Researcher: The target is an HPt domain-containing protein from Maridesulfovibrio.

Target sequence: MLGESTYIVKIDPDLIDLAPVLMESLNQELDKMMLHIDDANFEKIEELAHSSRGAALTFGFDAYARKLRQLKKTSLDKDVLETIIIFKELRLLLDNVEFI

Starting nanobody, numbered sequentially along the chain: QVQLVESGGGVVQTGDSLMLSCTVSGHTFNTLLDGWFRQTPRKQREFVAAIFWDDGFTIYGNSVKGRFTVSRDNAKNMVYLRMNSLKPEDTAVYFCAVLEYRRGSGGGFERTWYWGQGTQVTVSS

Predicted starting complex, target first:
Amino acid sequence: MLGESTYIVKIDPDLIDLAPVLMESLNQELDKMMLHIDDANFEKIEELAHSSRGAALTFGFDAYARKLRQLKKTSLDKDVLETIIIFKELRLLLDNVEFI
Amino acid sequence: QVQLVESGGGVVQTGDSLMLSCTVSGHTFNTLLDGWFRQTPRKQREFVAAIFWDDGFTIYGNSVKGRFTVSRDNAKNMVYLRMNSLKPEDTAVYFCAVLEYRRGSGGGFERTWYWGQGTQVTVSS
């Protein structure tokens, strides 16, 4: 079992009510990216990572956005092990968010 | 600390099967995966197979997909690599590995790889 770690996100108070919708969207996009690993569609993974990064930056998810940039690179390089490791790290970040 | 001990290596013939075992002690809540890598004298260490701790998802290097299977027995703290249809190009030192991570400052993750001593597999023509 992976250990717990907290991902602190500074969020604009005016955006806090939108956080559940954002979290659902980011999780759904990550699920879509994972599905493309089985068919080796790294081009689609890169596209989804790029789109997710825009949303992440808008809401102050800076560490998540940096991981998505890394994911774009590993997908372009077709590095399957590193790509899946980053997927797991992205999921762990989303599962452990604490807004401040 | 995570400690790893491989066993099961040896000399076999082309077409044979072989199963490698790895005793893993010291898994923590930070364990992400158990894996197998291999190395020949002329090449960088090559990814062979991995099994993820949280959900049991498995992945394989392209050169072994369909021939090798990674598995884990949590009750025995064992990780296995079953190697079928062995070829001379599978000759290498095989290493068991564990990847752990922990939270770094700034919301990143620090990764730590632990490696076993390696076990030799030699596949004769």

All structures and outcomes here are model predictions, so experiments might show something different.

The first mutant changes the binder's CDR2: D to I at position 54 and I to P at position 59. D54 forms a salt bridge with target K88, and I59 rests against target L81 and I84. What happens?

Modeller: It ranks worse, so the starting design remains the reference. I54 finds no lasting partner and P59 keeps only I84, although binder W113 gains target I85. Losing either the charge pair or the hydrophobic contact could be responsible.

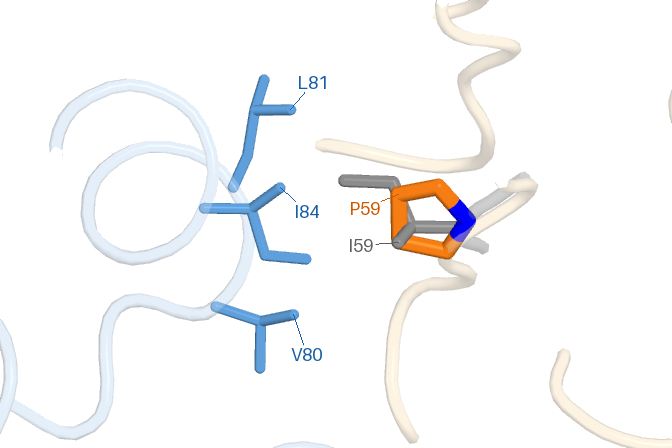
I to P at position 59 near target V80, L81 and I84, with the old side chain gray, the new one orange and target residues blue. Here and below, any dashes link polar atoms that lie close in one sampled model; only those that persist from model to model count as bonds in the text.

Researcher: What about F to A at position 52 with F to Y at position 57, also in CDR2? F52 lies against target I84, I85 and K88, and F57 against I84.

Modeller: The modelled interaction gets stronger, and this becomes the reference. A52 only grazes K88. Y57 keeps I84, reaches target I37 and hydrogen-bonds to target D38. Binder R111 gains I85, while binder L32 loses I85 and K88. The new hydroxyl and the freed space may both help, but this mutant cannot separate them.

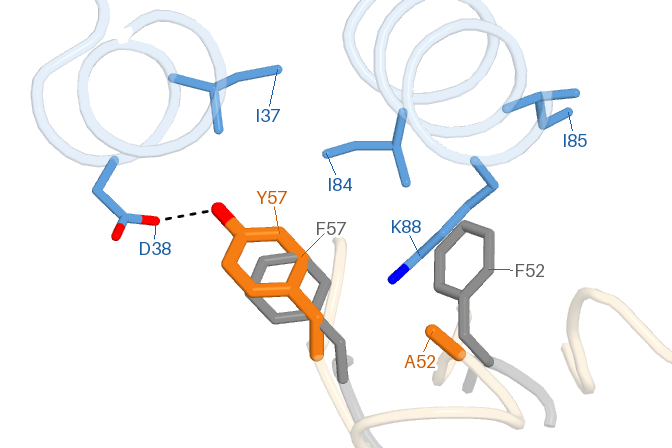
F to Y at position 57 and F to A at position 52, with target I37, D38, I84, I85 and K88.

Researcher: In CDR3, R111 forms salt bridges with target E82 and E89 and touches I85, but sits near the positive K67. How does R to F at position 111 fare?

Modeller: It ranks far worse. F111 contacts I85 and E89, but a neutral ring cannot form salt bridges. Those two pairings apparently outweigh any repulsion from K67.

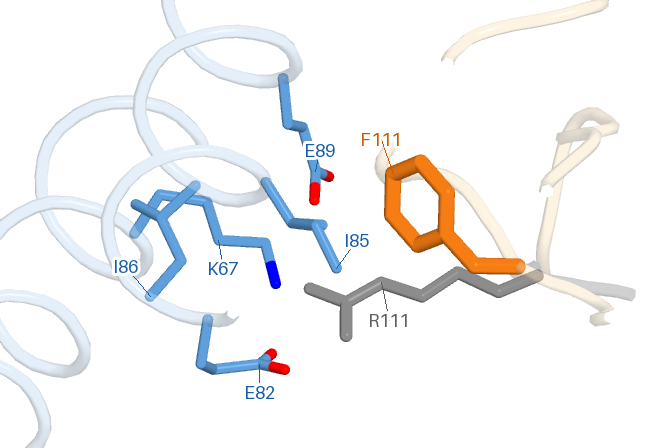
R to F at position 111, with target K67, E82, I85 and E89.

Researcher: Take D to Y at position 54 with Y to H at position 57. D54 touches and pairs with target K88, while Y57 contacts target I37, D38 and I84.

Modeller: The pair is predicted to be strongly deleterious. The binder cannot be placed reliably, so its new contacts are unknown. Removing the charge at 54 and shortening the reach at 57 are both plausible causes.

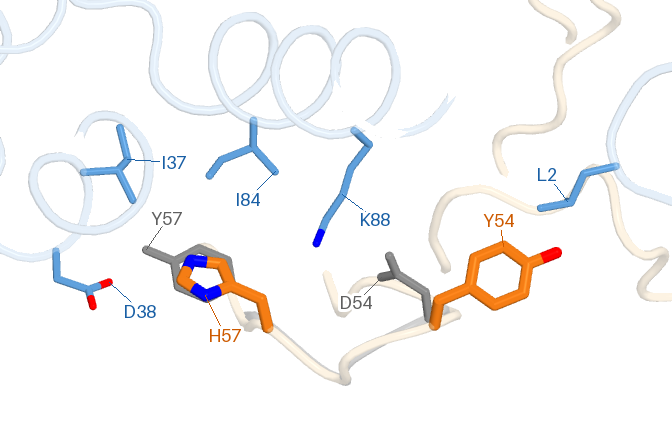
Y to H at position 57 and D to Y at position 54, with target D38, I84 and K88.

Researcher: And A to F at position 52, restoring the ring where alanine only brushes target K88?

Modeller: The modelled interaction gets weaker. F52 recovers target I84, I85 and K88, and binder L32 regains its contacts, but Y57 no longer packs against target D38 and R111 leaves I85. So alanine is favored alongside Y57, perhaps because it lets other side chains settle.

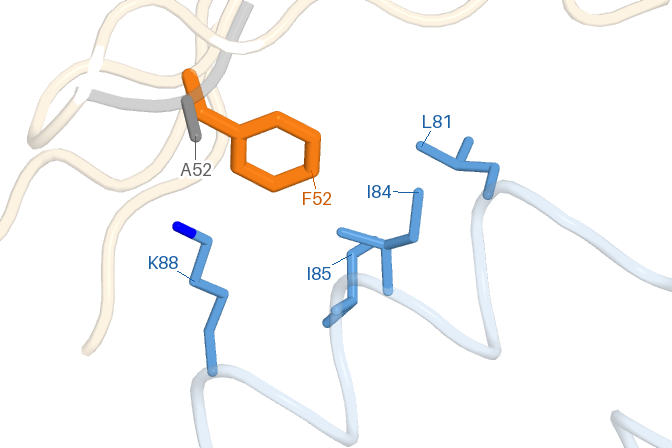
A to F at position 52, with target I84, I85 and K88.

Researcher: Binder D55 also forms a salt bridge with target K88. What does D to E at position 55 do?

Modeller: That mutant ranks far worse. E55 keeps the salt bridge, while neighboring D54 loses its packing against K88. The extra methylene may disturb the loop, though the contacts hardly explain so large a drop.

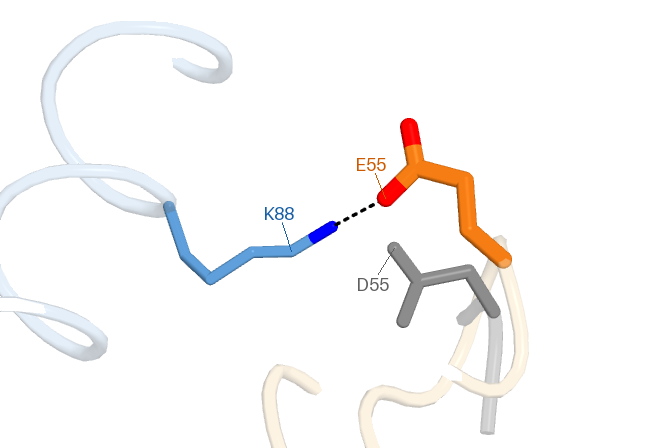
D to E at position 55, with target K88.

Researcher: Next is D to P at position 54 with R to K at position 111. The old residues pair with target K88 and with target E82 and E89, respectively.

Modeller: The modelled interaction gets much weaker, and no trustworthy binding geometry emerges. Proline removes a charge and constrains the backbone, while lysine keeps its charge but lacks arginine's broad hydrogen-bonding group. Either could be the cause.

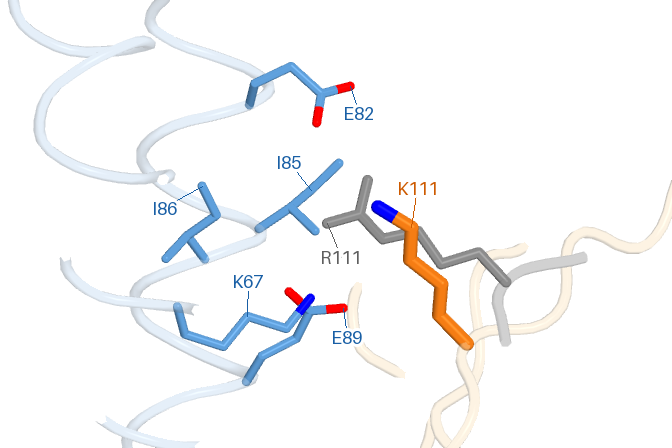
R to K at position 111, with target K67, E82, I85 and E89.

Researcher: Y101 in CDR3 leans on target L92. How about Y to I at position 101?

Modeller: This is predicted to be beneficial and is carried into the reference. I101 makes only glancing contact with target E89 and L92, but binder L32 returns to I85 and K88. A smaller side chain may let the neighboring loop sit closer.

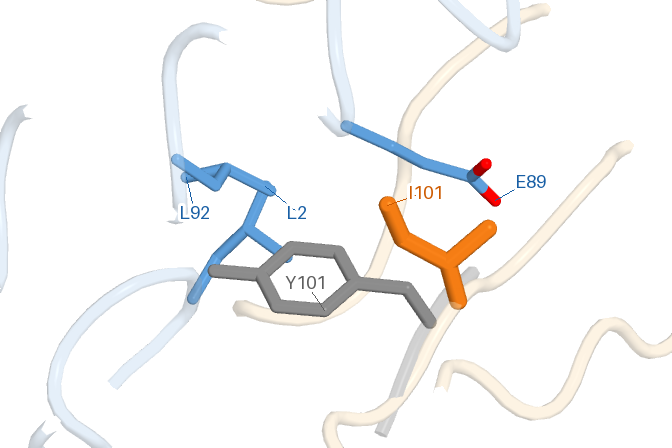
Y to I at position 101, with target L2, E89 and L92.

Researcher: Consider R to V at position 111, replacing the arginine that touches target I85 and bridges E82 and E89.

Modeller: It ranks far worse, with the binder's placement too uncertain to read contacts. Valine has neither the charge nor the length to engage those glutamates, the likely explanation.

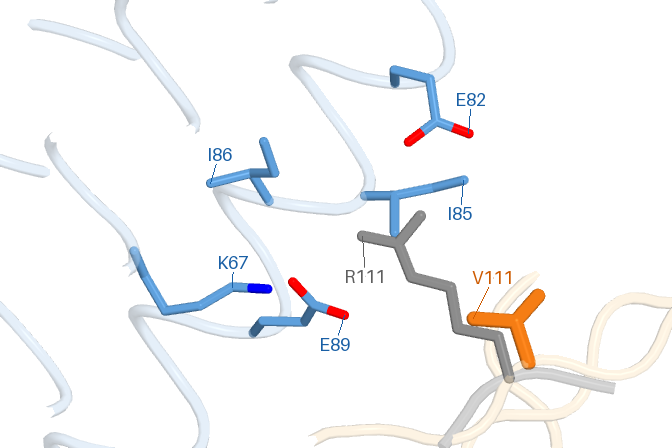
R to V at position 111, with target K67, E82, I85 and E89.

Researcher: L99 in CDR3 sits against target I85. What comes of L to F at position 99?

Modeller: The substitution is predicted to be deleterious. F99 still touches I85, but binder L32 and R111 lose it, and D54 stops packing against target K88. The ring probably crowds a spot that several side chains share.

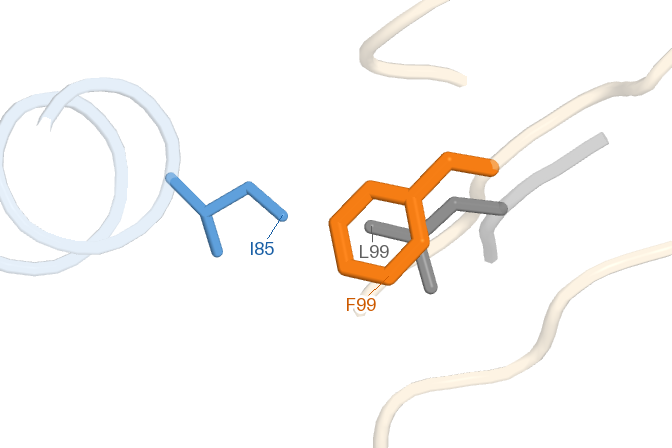
L to F at position 99, with target I85.

Researcher: Now L to I at position 32, in CDR1, with G to S at position 107, in CDR3. L32 contacts target I85 and K88, and G107 skims target A63 and L93.

Modeller: Together they are predicted to be neutral, so neither is kept. I32 retains only K88, and S107 hydrogen-bonds to target R66. Elsewhere, binder I101 and F109 gain packing while D54 and I59 lose some, so the effects may cancel.

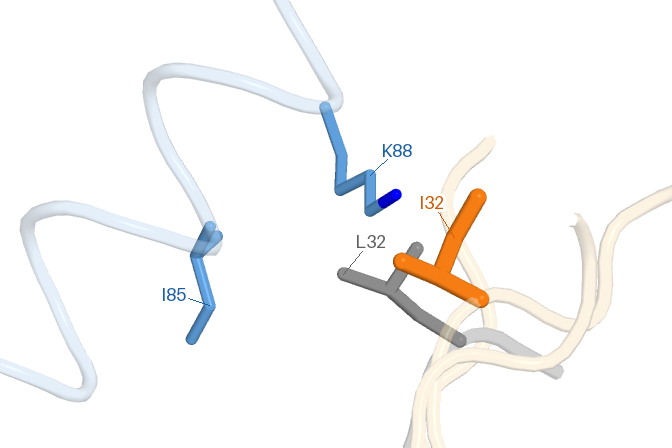
L to I at position 32, with target I85 and K88.

Researcher: What of W to I at position 113, where the CDR3 tryptophan meets target L81?

Modeller: It ranks worse. I113 has no persistent contact with the target, and binder D54 loses its packing on K88. Isoleucine is hydrophobic too, but seems too short to reach L81.

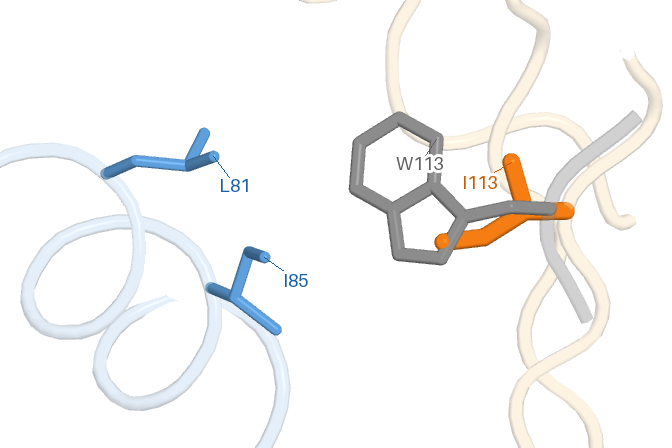
W to I at position 113, with target L81 and I85.

Researcher: D34 in CDR1 has no consistent target partner. Does D to S at position 34 matter?

Modeller: The ranking is essentially unchanged, and the reference stays. S34 also lacks a partner, though binder R103 picks up target Y7. The charge at 34 appears to matter little here.

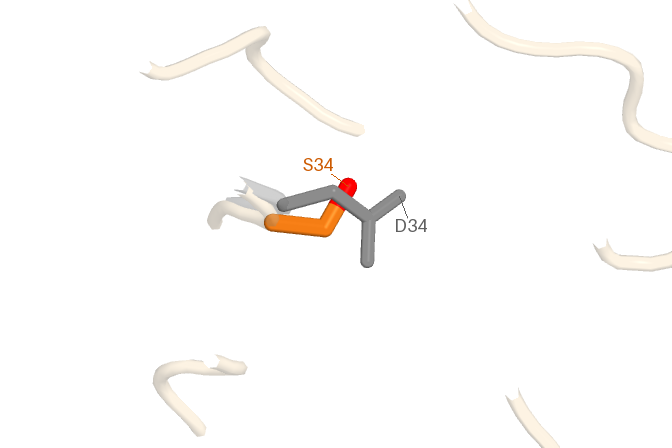
D to S at position 34, with no target residue near enough to be drawn.

Researcher: The backbone of G106 in CDR3 hydrogen-bonds to target R66. And with G to Y at position 106?

Modeller: The modelled interaction stays about as strong, so glycine remains. Y106 loses the hydrogen bond and scarcely meets R66, suggesting that the bond contributes little and the ring finds no pocket.

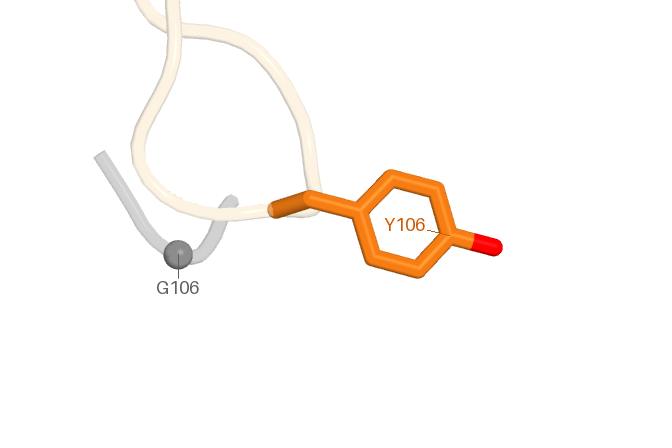
G to Y at position 106, with no target residue near enough to be drawn.

Researcher: How does F to L at position 29 fare? This CDR1 phenylalanine makes no regular contact with the target.

Modeller: It is predicted to be neutral and is not adopted. L29 brushes target M1 and L2, probably too lightly to matter.

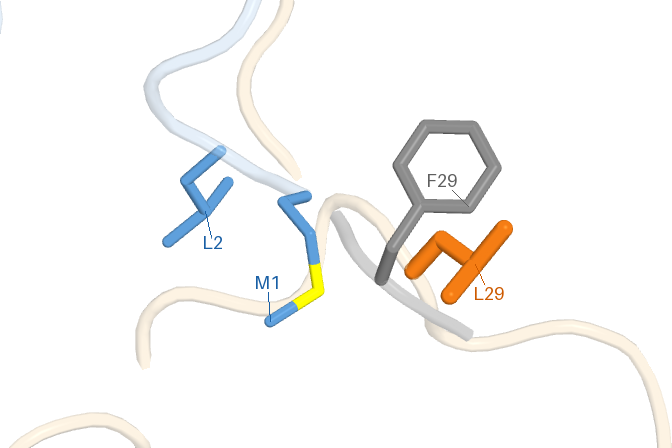
F to L at position 29, with target M1 and L2.

Researcher: Take R to I at position 103 with R to F at position 111. In CDR3, R103 touches target S5 and hydrogen-bonds to the backbone of S5 and T6, while R111 pairs with target E82 and E89.

Modeller: The mutant ranks far worse. I103 makes a backbone hydrogen bond to S5 and touches target S5, L92 and L93, while F111 again lacks the salt bridges. F111 alone was very costly on an earlier reference, so this says little about I103.

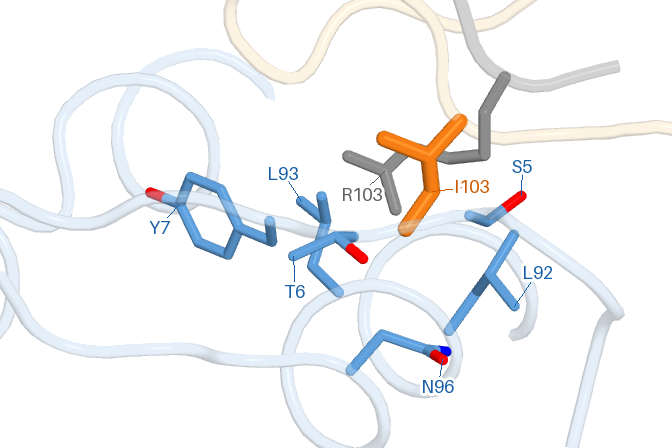
R to I at position 103, with target S5, T6, L92 and L93.

Researcher: What about R to L at position 103 alone, replacing the arginine that bonds to target S5 and T6?

Modeller: It ranks better and becomes the reference. L103 hydrogen-bonds to S5 through its backbone and nestles against target S5 and N96. This edge evidently needs no positive charge, and compact leucine may settle there more easily than flexible arginine.

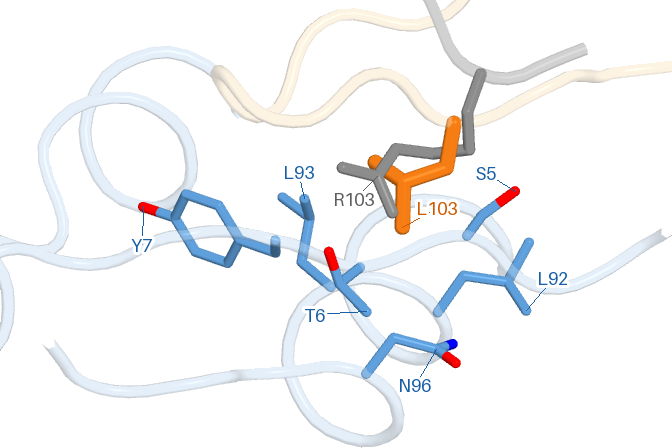
R to L at position 103, with target S5, T6 and N96.

Researcher: F109 in CDR3 lies across target E89, L92 and L93. What does F to W at position 109 do?

Modeller: The modelled interaction gets weaker. W109 keeps those partners and adds target K67, but binder L103 loses target N96. The larger ring may push that part of the loop aside.

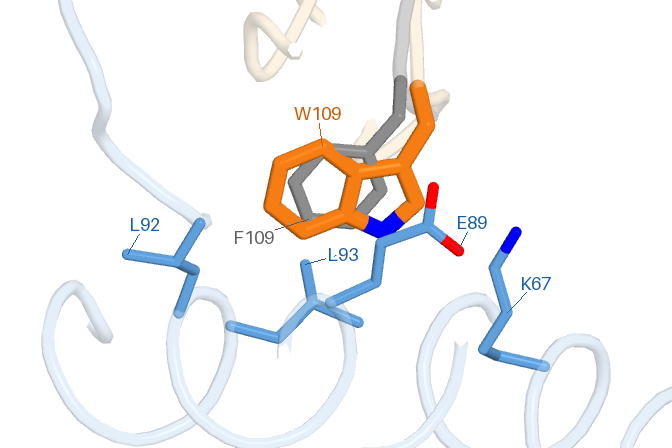
F to W at position 109, with target K67, E89, L92 and L93.

Researcher: Which design is best overall?

Modeller: The one carrying A52, Y57, I101 and L103. It ranks far better than the start, and its predicted interface is confident.

Final sequence: QVQLVESGGGVVQTGDSLMLSCTVSGHTFNTLLDGWFRQTPRKQREFVAAIAWDDGYTIYGNSVKGRFTVSRDNAKNMVYLRMNSLKPEDTAVYFCAVLEIRLGSGGGFERTWYWGQGTQVTVSS

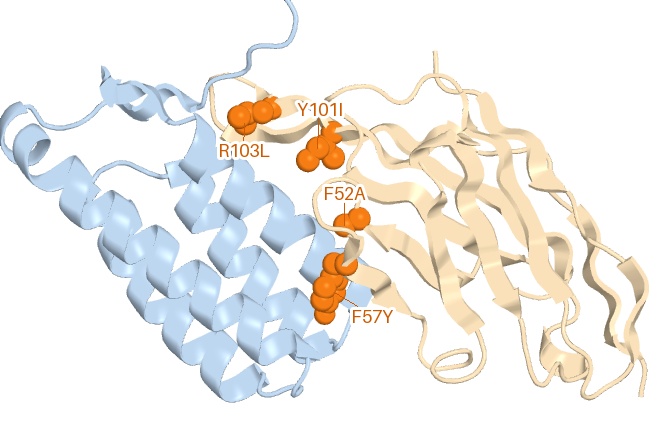
The final complex, with the target pale blue, the binder pale orange and side chains that differ from the start as orange spheres.

Researcher: So what does this target want from a binder?

Modeller: The predictions favor hydrophobic cover for its helical face, flanked by matched charges. Binder F37, F47 and I59 cover target L81, while L32, L33 and L99 gather around target I85. Binder I101 and F109 meet target L92, and Y57 lies on target I84 while hydrogen-bonding to D38.

Arginine is favored at binder position 111, facing target E82 and E89, and aspartates at 54 and 55, facing target K88. Every mutant altering one of these ranks worse, although 54 is only ever changed alongside another position.

Size also matters. The predictions favor alanine at 52, aliphatic side chains at 101 and 103, and tryptophan over isoleucine at 113. They argue against extra bulk at 52, 99 and 109, where a larger ring keeps or adds contacts of its own but costs other binder residues theirs.